Interviewer: The target is a copper(I)-binding protein from Gammaproteobacteria: MGKNIAKSFVLAAALGCSLSLTHGMAAEVHLAEAAKGAYAATQGNLGITTPWSRAVPPTAHTGALFVSIRNQGAQDFLVAAHAEIADTVELHTHVHADGLMKMQQVEQVEVPAGGTLELAPGSYHIMLIGLREPLREGMRFPVRLDFAASGSVELEAEVRSMDAGTGAEHSQHAHH

The starting binder is a nanobody: EVQLVESGGGLVQAGGSLRLSCVASGISLEDELLAWYRQPPGNERDWVATIFGARINYADSVKGRFTVSRDNAKNTLYLQMNSLEPEDTATYYCWDLFVDIWGQGTLVTVSS

Structure prediction before any mutation:
Amino acid sequence: MGKNIAKSFVLAAALGCSLSLTHGMAAEVHLAEAAKGAYAATQGNLGITTPWSRAVPPTAHTGALFVSIRNQGAQDFLVAAHAEIADTVELHTHVHADGLMKMQQVEQVEVPAGGTLELAPGSYHIMLIGLREPLREGMRFPVRLDFAASGSVELEAEVRSMDAGTGAEHSQHAHH
Amino acid sequence: EVQLVESGGGLVQAGGSLRLSCVASGISLEDELLAWYRQPPGNERDWVATIFGARINYADSVKGRFTVSRDNAKNTLYLQMNSLEPEDTATYYCWDLFVDIWGQGTLVTVSS
Repeated sequence: MGKNIAKSFVLAAALGCSLSLTHGMAAEVHLAEAAKGAYAATQGNLGITTPWSRAVPPTAHTGALFVSIRNQGAQDFLVAAHAEIADTVELHTHVHADGLMKMQQVEQVEVPAGGTLELAPGSYHIMLIGLREPLREGMRFPVRLDFAASGSVELEAEVRSMDAGTGAEHSQHAHH
Repeated sequence: EVQLVESGGGLVQAGGSLRLSCVASGISLEDELLAWYRQPPGNERDWVATIFGARINYADSVKGRFTVSRDNAKNTLYLQMNSLEPEDTATYYCWDLFVDIWGQGTLVTVSS
């Protein structure tokens, strides 16, 4: 398909270098970069931030994965997660029972229509069981999230320092 | 609200023993991933031990001298410290990874 119009369009992009005088090209590139900065992936009507874990204690065999999922469409459900760095990946939350928060496995997590699902410490999270190696600050690893309506999406998780937060970031990691 | 409170620290002679406690309120410690860390004076926080389910792991520097246990009925995590050395002097903290909460710490001083 050797359309001269398409090549002129590409030439404007190539030689005009996104700096060509077309109004939409520079804005479009800027918006695409901004969208990538906001989300690590998009799948259907879902925008998914970079999933993250804290560095775990040395020799730990279990970690937790957190992520934010914006849904601009109808209700959906996170039904499974997968990561080759772990033998088993489960969805968990903390529930109130008998006046205490208790951790409980769940089969799925609602992604509200027009809303956001936050998987965060003390809330819903993805449990990584049987880690093949310790999660150390700066590591990245592939993750797949399976949604009932939107299908599967693959993205990379990052491992943050154990104290990456507000005031706690002044504390340093254990050296082991 | 969720809290972890350490206790049992104090001054002890080298070769002695101490038992630290970490009492939780607002959360059941059963099924949580819990760890002991310590911060020697003027130094960074060091990992000591981790417990999750039946799995317990220790830093090499404390292996064979320290023992972690958990009493679910008392909602308490313990650190039994034997054969203490001056290098074990630190503020000891417990941490729950899944809720990302630390205790306030308890000071252990080991004198020569």

Where do they meet?

Designer: On the target's loop from Ala55 to His61, its Pro121 and Gly122, and nearby strands carrying Thr62, Ala64, His94, Met101, Met103, His125 and Met127. The binder's CDR1 forms backbone hydrogen bonds with target Met101, and CDR2 lies along the loop. In CDR3, Phe98 sits among target Ala64, Met103, His125 and Met127, while Asp100 forms a salt bridge with target Arg54.

Numbering runs sequentially along each chain, with no antibody scheme. All structures and changes in binding here are predictions, not measurements.

Interviewer: What happens on changing the binder's leucine 33 to serine and valine 99 to threonine?

Designer: The mutant ranks better and becomes the parent sequence. Position 33 in CDR1 lets go of target Thr62, and position 99 in CDR3 leaves target His94 but stays against Gly122. Meanwhile, binder Leu97 settles onto target Thr62, Gly63 and Ala64. That new packing may outweigh the losses, though neither substitution can be credited alone.

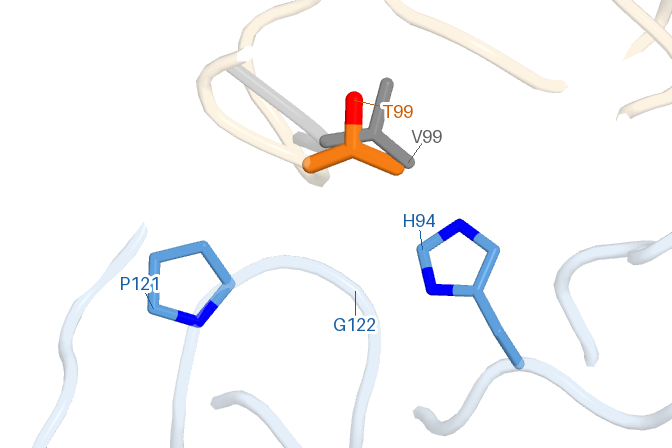
Valine 99 to threonine near target His94, Pro121 and Gly122, with the old side chain gray, the new one orange and the target's residues blue. Throughout, dashed lines are the polar contacts of just the one model drawn; the text goes by what most predictions agree on, which may be fewer bonds.

Interviewer: And phenylalanine 52 to histidine with asparagine 57 to glycine, in CDR2?

Designer: The pair is predicted to be helpful and is carried forward. His52 keeps the old ring's contacts with target Thr62 and Met127 and adds a hydrogen bond to Thr62, which a phenylalanine side chain cannot offer. Position 57 only grazes target Thr59 either way, and binder Thr50 now meets target Ala60.

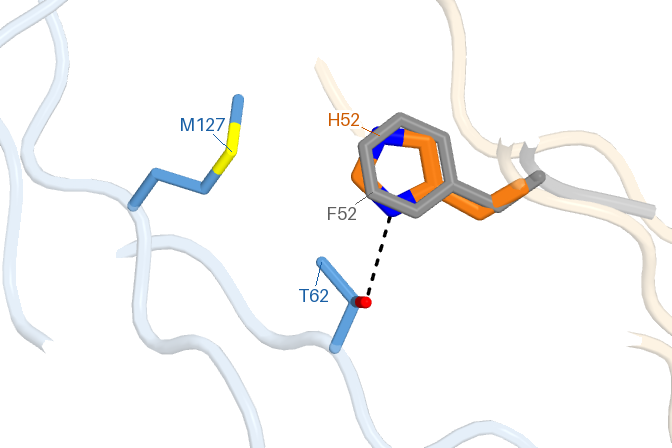
Phenylalanine 52 to histidine beside target Thr62 and Met127.

Interviewer: What about phenylalanine 98 to leucine with threonine 99 to isoleucine?

Designer: That ranks far worse, so the parent sequence stays. Leu98 keeps the backbone hydrogen bond to target Gly122 and touches Met103 and Met127, but loses Thr62, Ala64 and His125. Ile99 reaches target His94, and the binder shifts, breaking the hydrogen bond from its His52. Either substitution could be responsible.

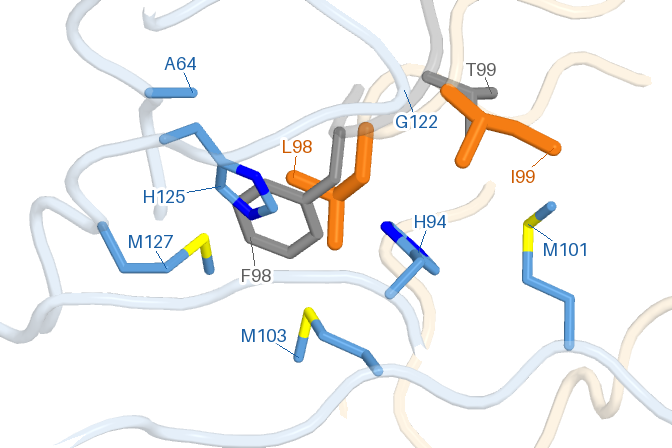
Phenylalanine 98 to leucine and threonine 99 to isoleucine among target Ala64, His94, Met103 and His125.

Interviewer: How about arginine 55 to phenylalanine with glycine 57 to aspartate?

Designer: It underperforms badly in silico. Position 55 still rests on target His61, Asp57 presses closer to target Thr59, and binder Thr50 loses target Ala60. These modest changes hardly explain the drop, although CDR2 also becomes more negative.

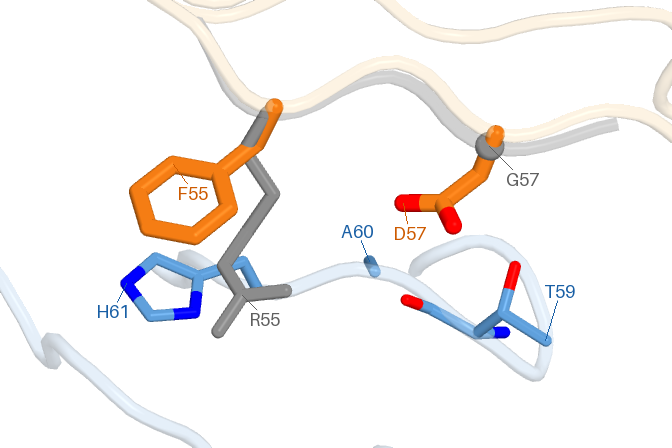
Arginine 55 to phenylalanine and glycine 57 to aspartate along target Thr59, Ala60 and His61.

Interviewer: Isoleucine 27 to leucine with histidine 52 to glutamine?

Designer: This is predicted to be harmless, but brings no gain and is not kept. Leu27 touches target Met101 as isoleucine does. Gln52 loses target Met127 but meets Ala60 and hydrogen bonds to the backbone of His61 and Thr62. The binder shifts, and one polar arrangement seems to replace another.

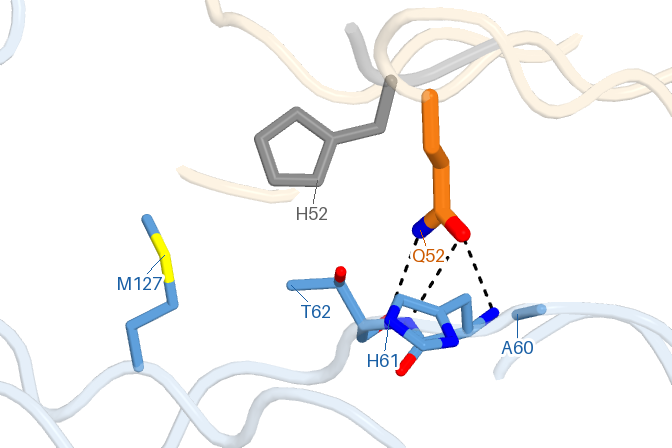
Histidine 52 to glutamine near target Ala60, His61, Thr62 and Met127.

Interviewer: What comes of aspartate 31 to threonine with glycine 57 to phenylalanine?

Designer: The mutant ranks far worse. In the parent sequence, Asp31 lies against target Met103 and Gly57 skims target Thr59. The mutant cannot be placed reliably on the target, so its contacts offer no explanation.

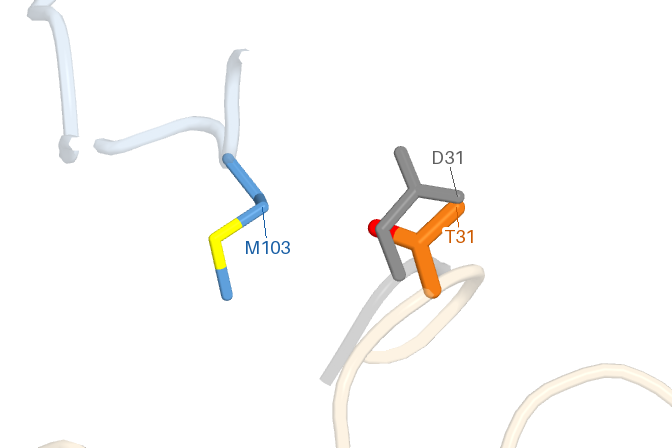
Aspartate 31 to threonine near target Met103, with the mutant laid onto the parent's pose.

Interviewer: And histidine 52 to phenylalanine with threonine 99 to isoleucine?

Designer: Together they are predicted to be very harmful. Phe52 keeps the packing but loses the hydrogen bond to target Thr62, while Ile99 again adds contact with target His94. Both trade a polar group for hydrocarbon, which apparently suits at least one position poorly.

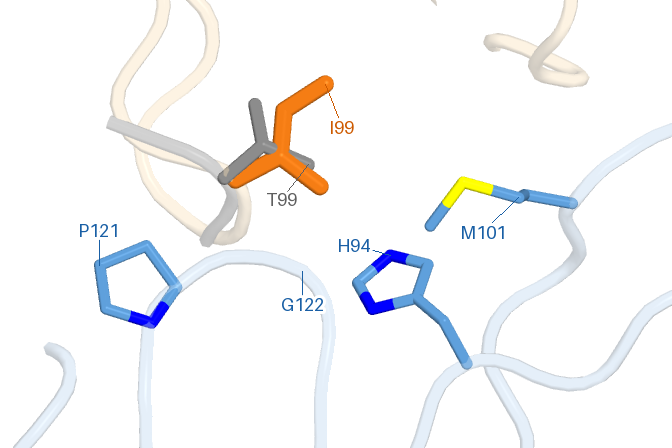
Threonine 99 to isoleucine near target His94, Met101, Pro121 and Gly122.

Interviewer: What about serine 33 to phenylalanine with threonine 50 to aspartate?

Designer: This outperforms the parent sequence in silico and replaces it. Where serine hardly reaches target Thr62, Phe33 spans Pro57, Ala60 and Thr62, whose small hydrocarbon surfaces plausibly suit a broad ring. Position 50 in CDR2 moves from target Ala60 to Pro57, and binder Leu97 trades target Thr62 for Val56. The binder's framework also joins in, with Tyr37 on target Met162 and Trp47 on target Pro58.

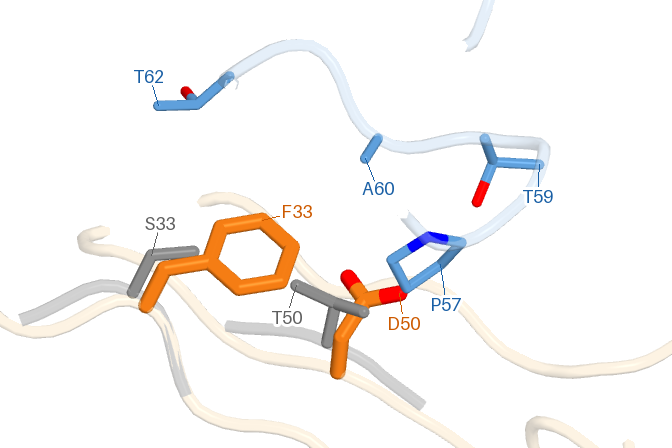
Serine 33 to phenylalanine and threonine 50 to aspartate beside target Pro57, Thr59, Ala60 and Thr62.

Interviewer: Glycine 26 to valine with phenylalanine 98 to glutamine?

Designer: It ranks about the same, and the parent sequence stays. Val26 preserves the backbone bond to target Met101. Gln98 loses target Thr62 and Ala64 but retains Met103, His125, Met127 and the bond to Gly122. A ring therefore seems dispensable here, though a new salt bridge between binder Glu30 and target Lys102 may compensate.

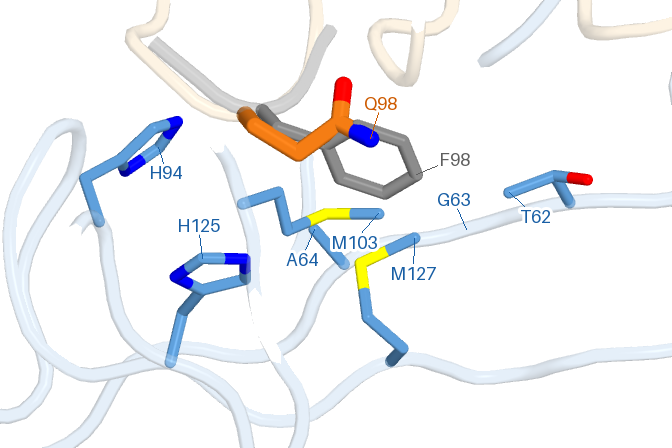
Phenylalanine 98 to glutamine among target Ala64, Met103, His125 and Met127.

Interviewer: How does aspartate 31 to glutamine with leucine 97 to valine fare?

Designer: It ranks far worse. Gln31 has only a faint contact with target Met103. The shorter Val97 loses target Gly63 and Ala64 and scarcely reaches Val56, while binder Phe98 comes off target His125. Leucine may help seat its neighbor, but the two substitutions are not separated.

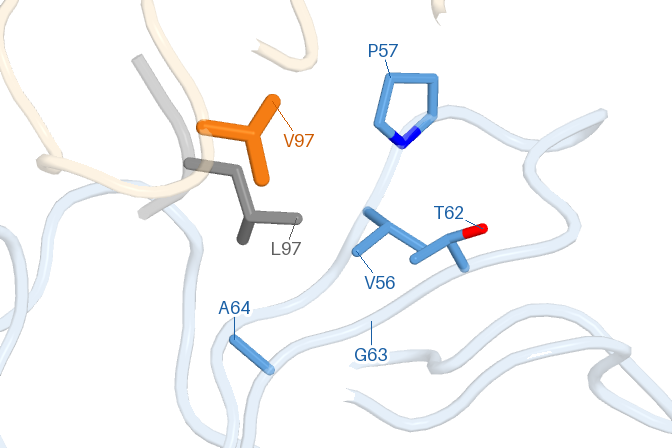
Leucine 97 to valine near target Val56, Gly63 and Ala64.

Interviewer: And phenylalanine 33 to glycine with histidine 52 to threonine?

Designer: That is predicted to be harmful. Gly33 has no side chain to cover target Pro57, Ala60 and Thr62, and Thr52 only brushes Thr62, without the hydrogen bond. Binder Asp50 gains a bond to target Thr59, apparently too little to make up for both rings.

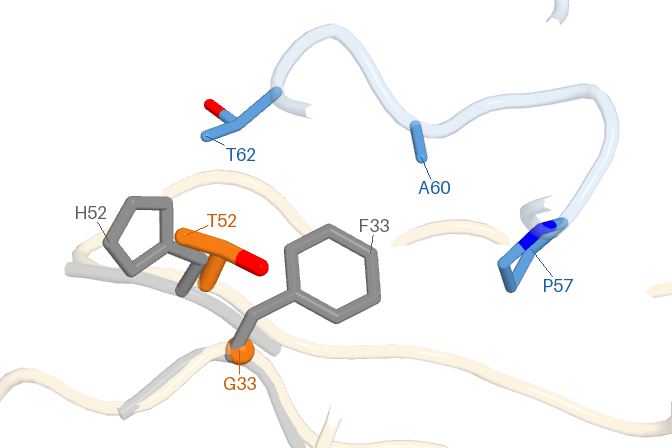
Phenylalanine 33 to glycine and histidine 52 to threonine beside target Pro57, Ala60 and Thr62.

Interviewer: Glycine 26 to serine with leucine 97 to isoleucine?

Designer: The mutant underperforms in silico. Ser26 keeps the backbone bond, but Ile97 touches target Pro57 instead of Val56, Gly63 and Ala64. Binder His52 loses its hydrogen bond, and Phe98 loses target His125. Isoleucine matches leucine in size but branches nearer the backbone, so shape probably matters.

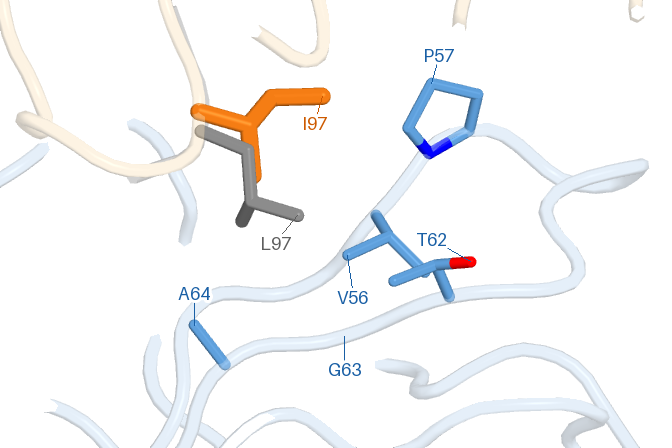
Leucine 97 to isoleucine near target Val56, Pro57, Gly63 and Ala64.

Interviewer: What of glycine 26 to asparagine with isoleucine 27 to leucine?

Designer: The pair is predicted to be harmless, with no gain to carry forward. Asn26 keeps the backbone bond to target Met101, and Leu27 supplies similar hydrophobic contact with that residue.

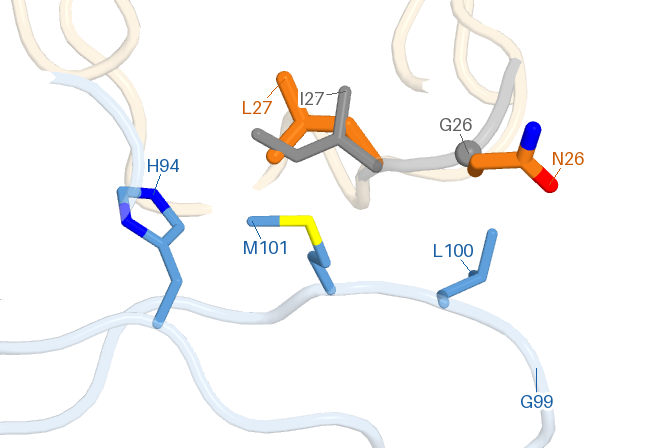
Glycine 26 to asparagine and isoleucine 27 to leucine near target His94, Leu100 and Met101.

Interviewer: And phenylalanine 98 to tyrosine with threonine 99 to valine?

Designer: This ranks worse. Tyr98 loses target Thr62 but keeps the ring's other partners, and Val99 still meets target Gly122. One position gains a hydroxyl and the other loses one, and the contacts do not reveal which matters.

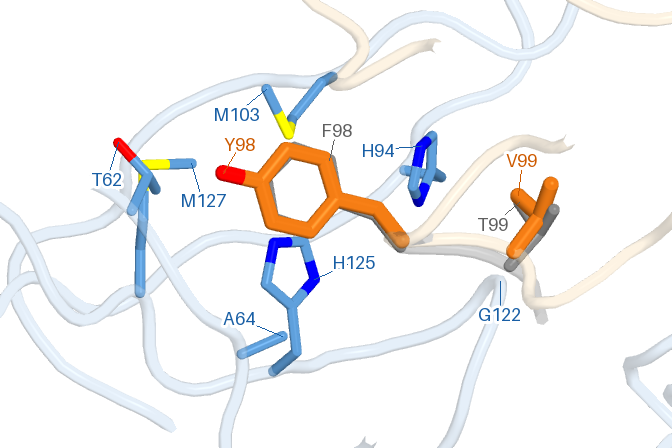
Phenylalanine 98 to tyrosine and threonine 99 to valine among target Thr62, Met103, Gly122 and His125.

Interviewer: Aspartate 50 to leucine with leucine 97 to tryptophan?

Designer: The combination is predicted to be very harmful. Both positions keep their partners, with Leu50 adding target Ala60 and Trp97 adding target Arg54. Yet binder Phe98, Asp100 and Trp102 lose target Thr62, Pro121 and Met162, respectively. The extra bulk may displace other parts of the interface.

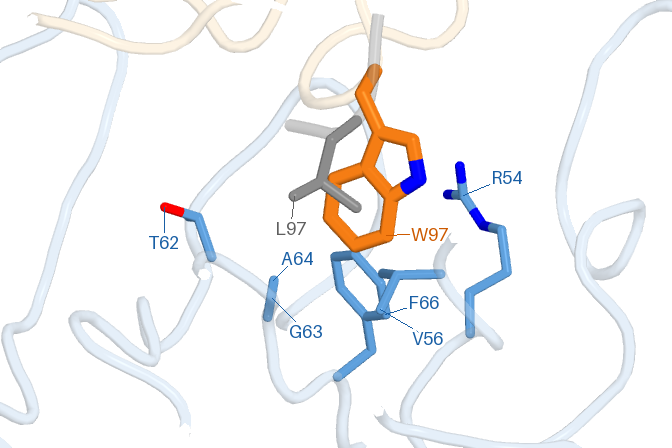
Leucine 97 to tryptophan near target Arg54, Val56, Gly63 and Ala64.

Interviewer: How about aspartate 50 to tyrosine with phenylalanine 98 to valine?

Designer: It ranks far worse. Tyr50 extends from target Pro57 to Thr59 and Ala60, bonding to the Thr59 backbone. Val98 gains target His94 but loses Thr62 and Ala64, and binder Leu97 also leaves Ala64. Uncovering that strand may be costly, or tyrosine may fit poorly despite its contacts.

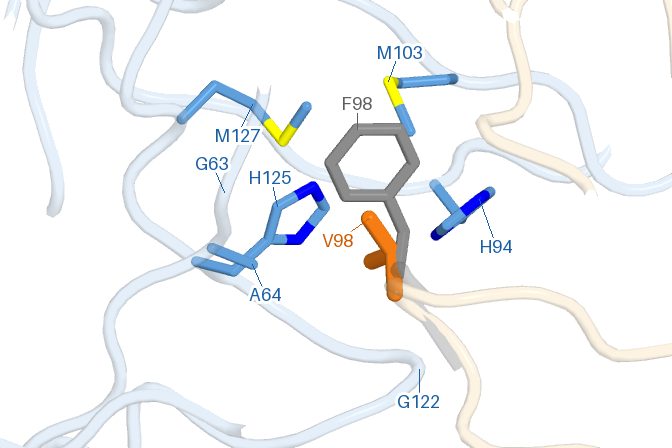
Phenylalanine 98 to valine among target Ala64, His94, Met103 and His125.

Interviewer: And glutamate 32 to phenylalanine with leucine 97 to glutamine?

Designer: In silico, it underperforms by a wide margin. Position 32 in CDR1 exchanges a hydrogen bond to target His94 for contact with Met101 and Met103. Gln97 bonds to the backbone of target Thr62 and Ala64 but leaves Val56, and binder Phe98 loses target His125. The new interactions seem poor replacements for the old.

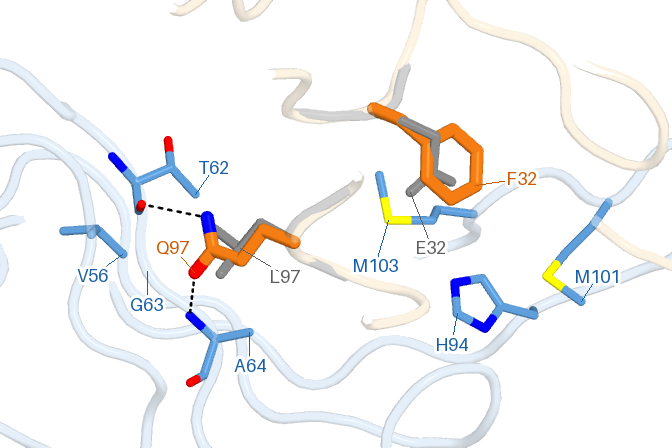
Glutamate 32 to phenylalanine and leucine 97 to glutamine near target Val56, Thr62, Ala64, His94 and Met103.

Interviewer: What about glycine 26 to tryptophan with phenylalanine 33 to leucine?

Designer: It ranks level with the parent sequence and is not kept. Even Trp26 preserves the backbone bond to target Met101. Leu33 retains target Thr62 but loses Pro57 and Ala60, perhaps offset by a new hydrogen bond from binder Asp50 to target Thr59.

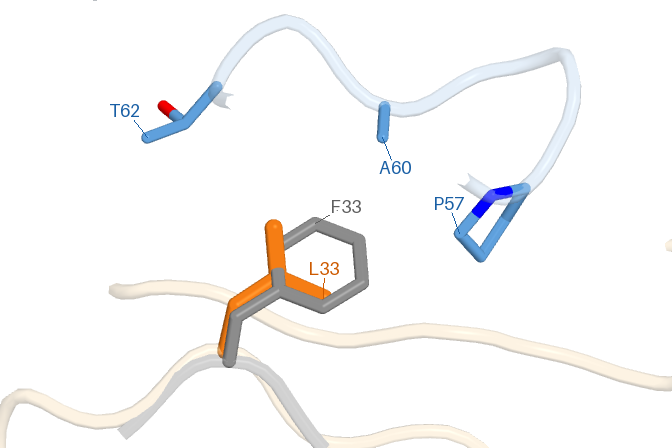
Phenylalanine 33 to leucine beside target Pro57, Ala60 and Thr62.

Interviewer: Which design is best overall?

Designer: The one that takes leucine 33 to phenylalanine, threonine 50 to aspartate, phenylalanine 52 to histidine, asparagine 57 to glycine and valine 99 to threonine. It ranks far better than the start, with a confidently predicted interface: EVQLVESGGGLVQAGGSLRLSCVASGISLEDEFLAWYRQPPGNERDWVADIHGARIGYADSVKGRFTVSRDNAKNTLYLQMNSLEPEDTATYYCWDLFTDIWGQGTLVTVSS

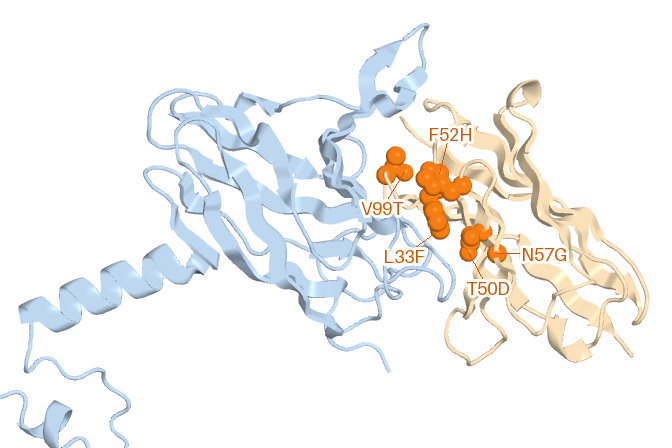
The whole final complex, with the target pale blue, the binder pale orange and side chains that differ from the start as orange spheres.

Interviewer: So what does this target want from a binder?

Designer: The substitutions come in pairs, so preferences at single positions are inferences. In CDR3, the predictions favor Leu97 against target Val56, Gly63 and Ala64, then Phe98 against target Met103, His125 and Met127, with glutamine a possible alternative, and a small, polar Thr99. Along the target's stretch from Pro57 to Thr62, they favor phenylalanine or leucine at binder position 33, Asp50, a hydrogen-bonding histidine or glutamine at 52, and Gly57.

The best design also keeps Glu32 bonded to target His94, Asp100 paired with target Arg54, and the CDR1 backbone bonded to target Met101, where binder position 26 accepts very different side chains.

The predictions disfavor mutants that replace Leu97, put a hydrophobic residue at 50 or 99, or shrink 33 and 52 together. Added contacts appear to be of little use when they unseat the residues around them.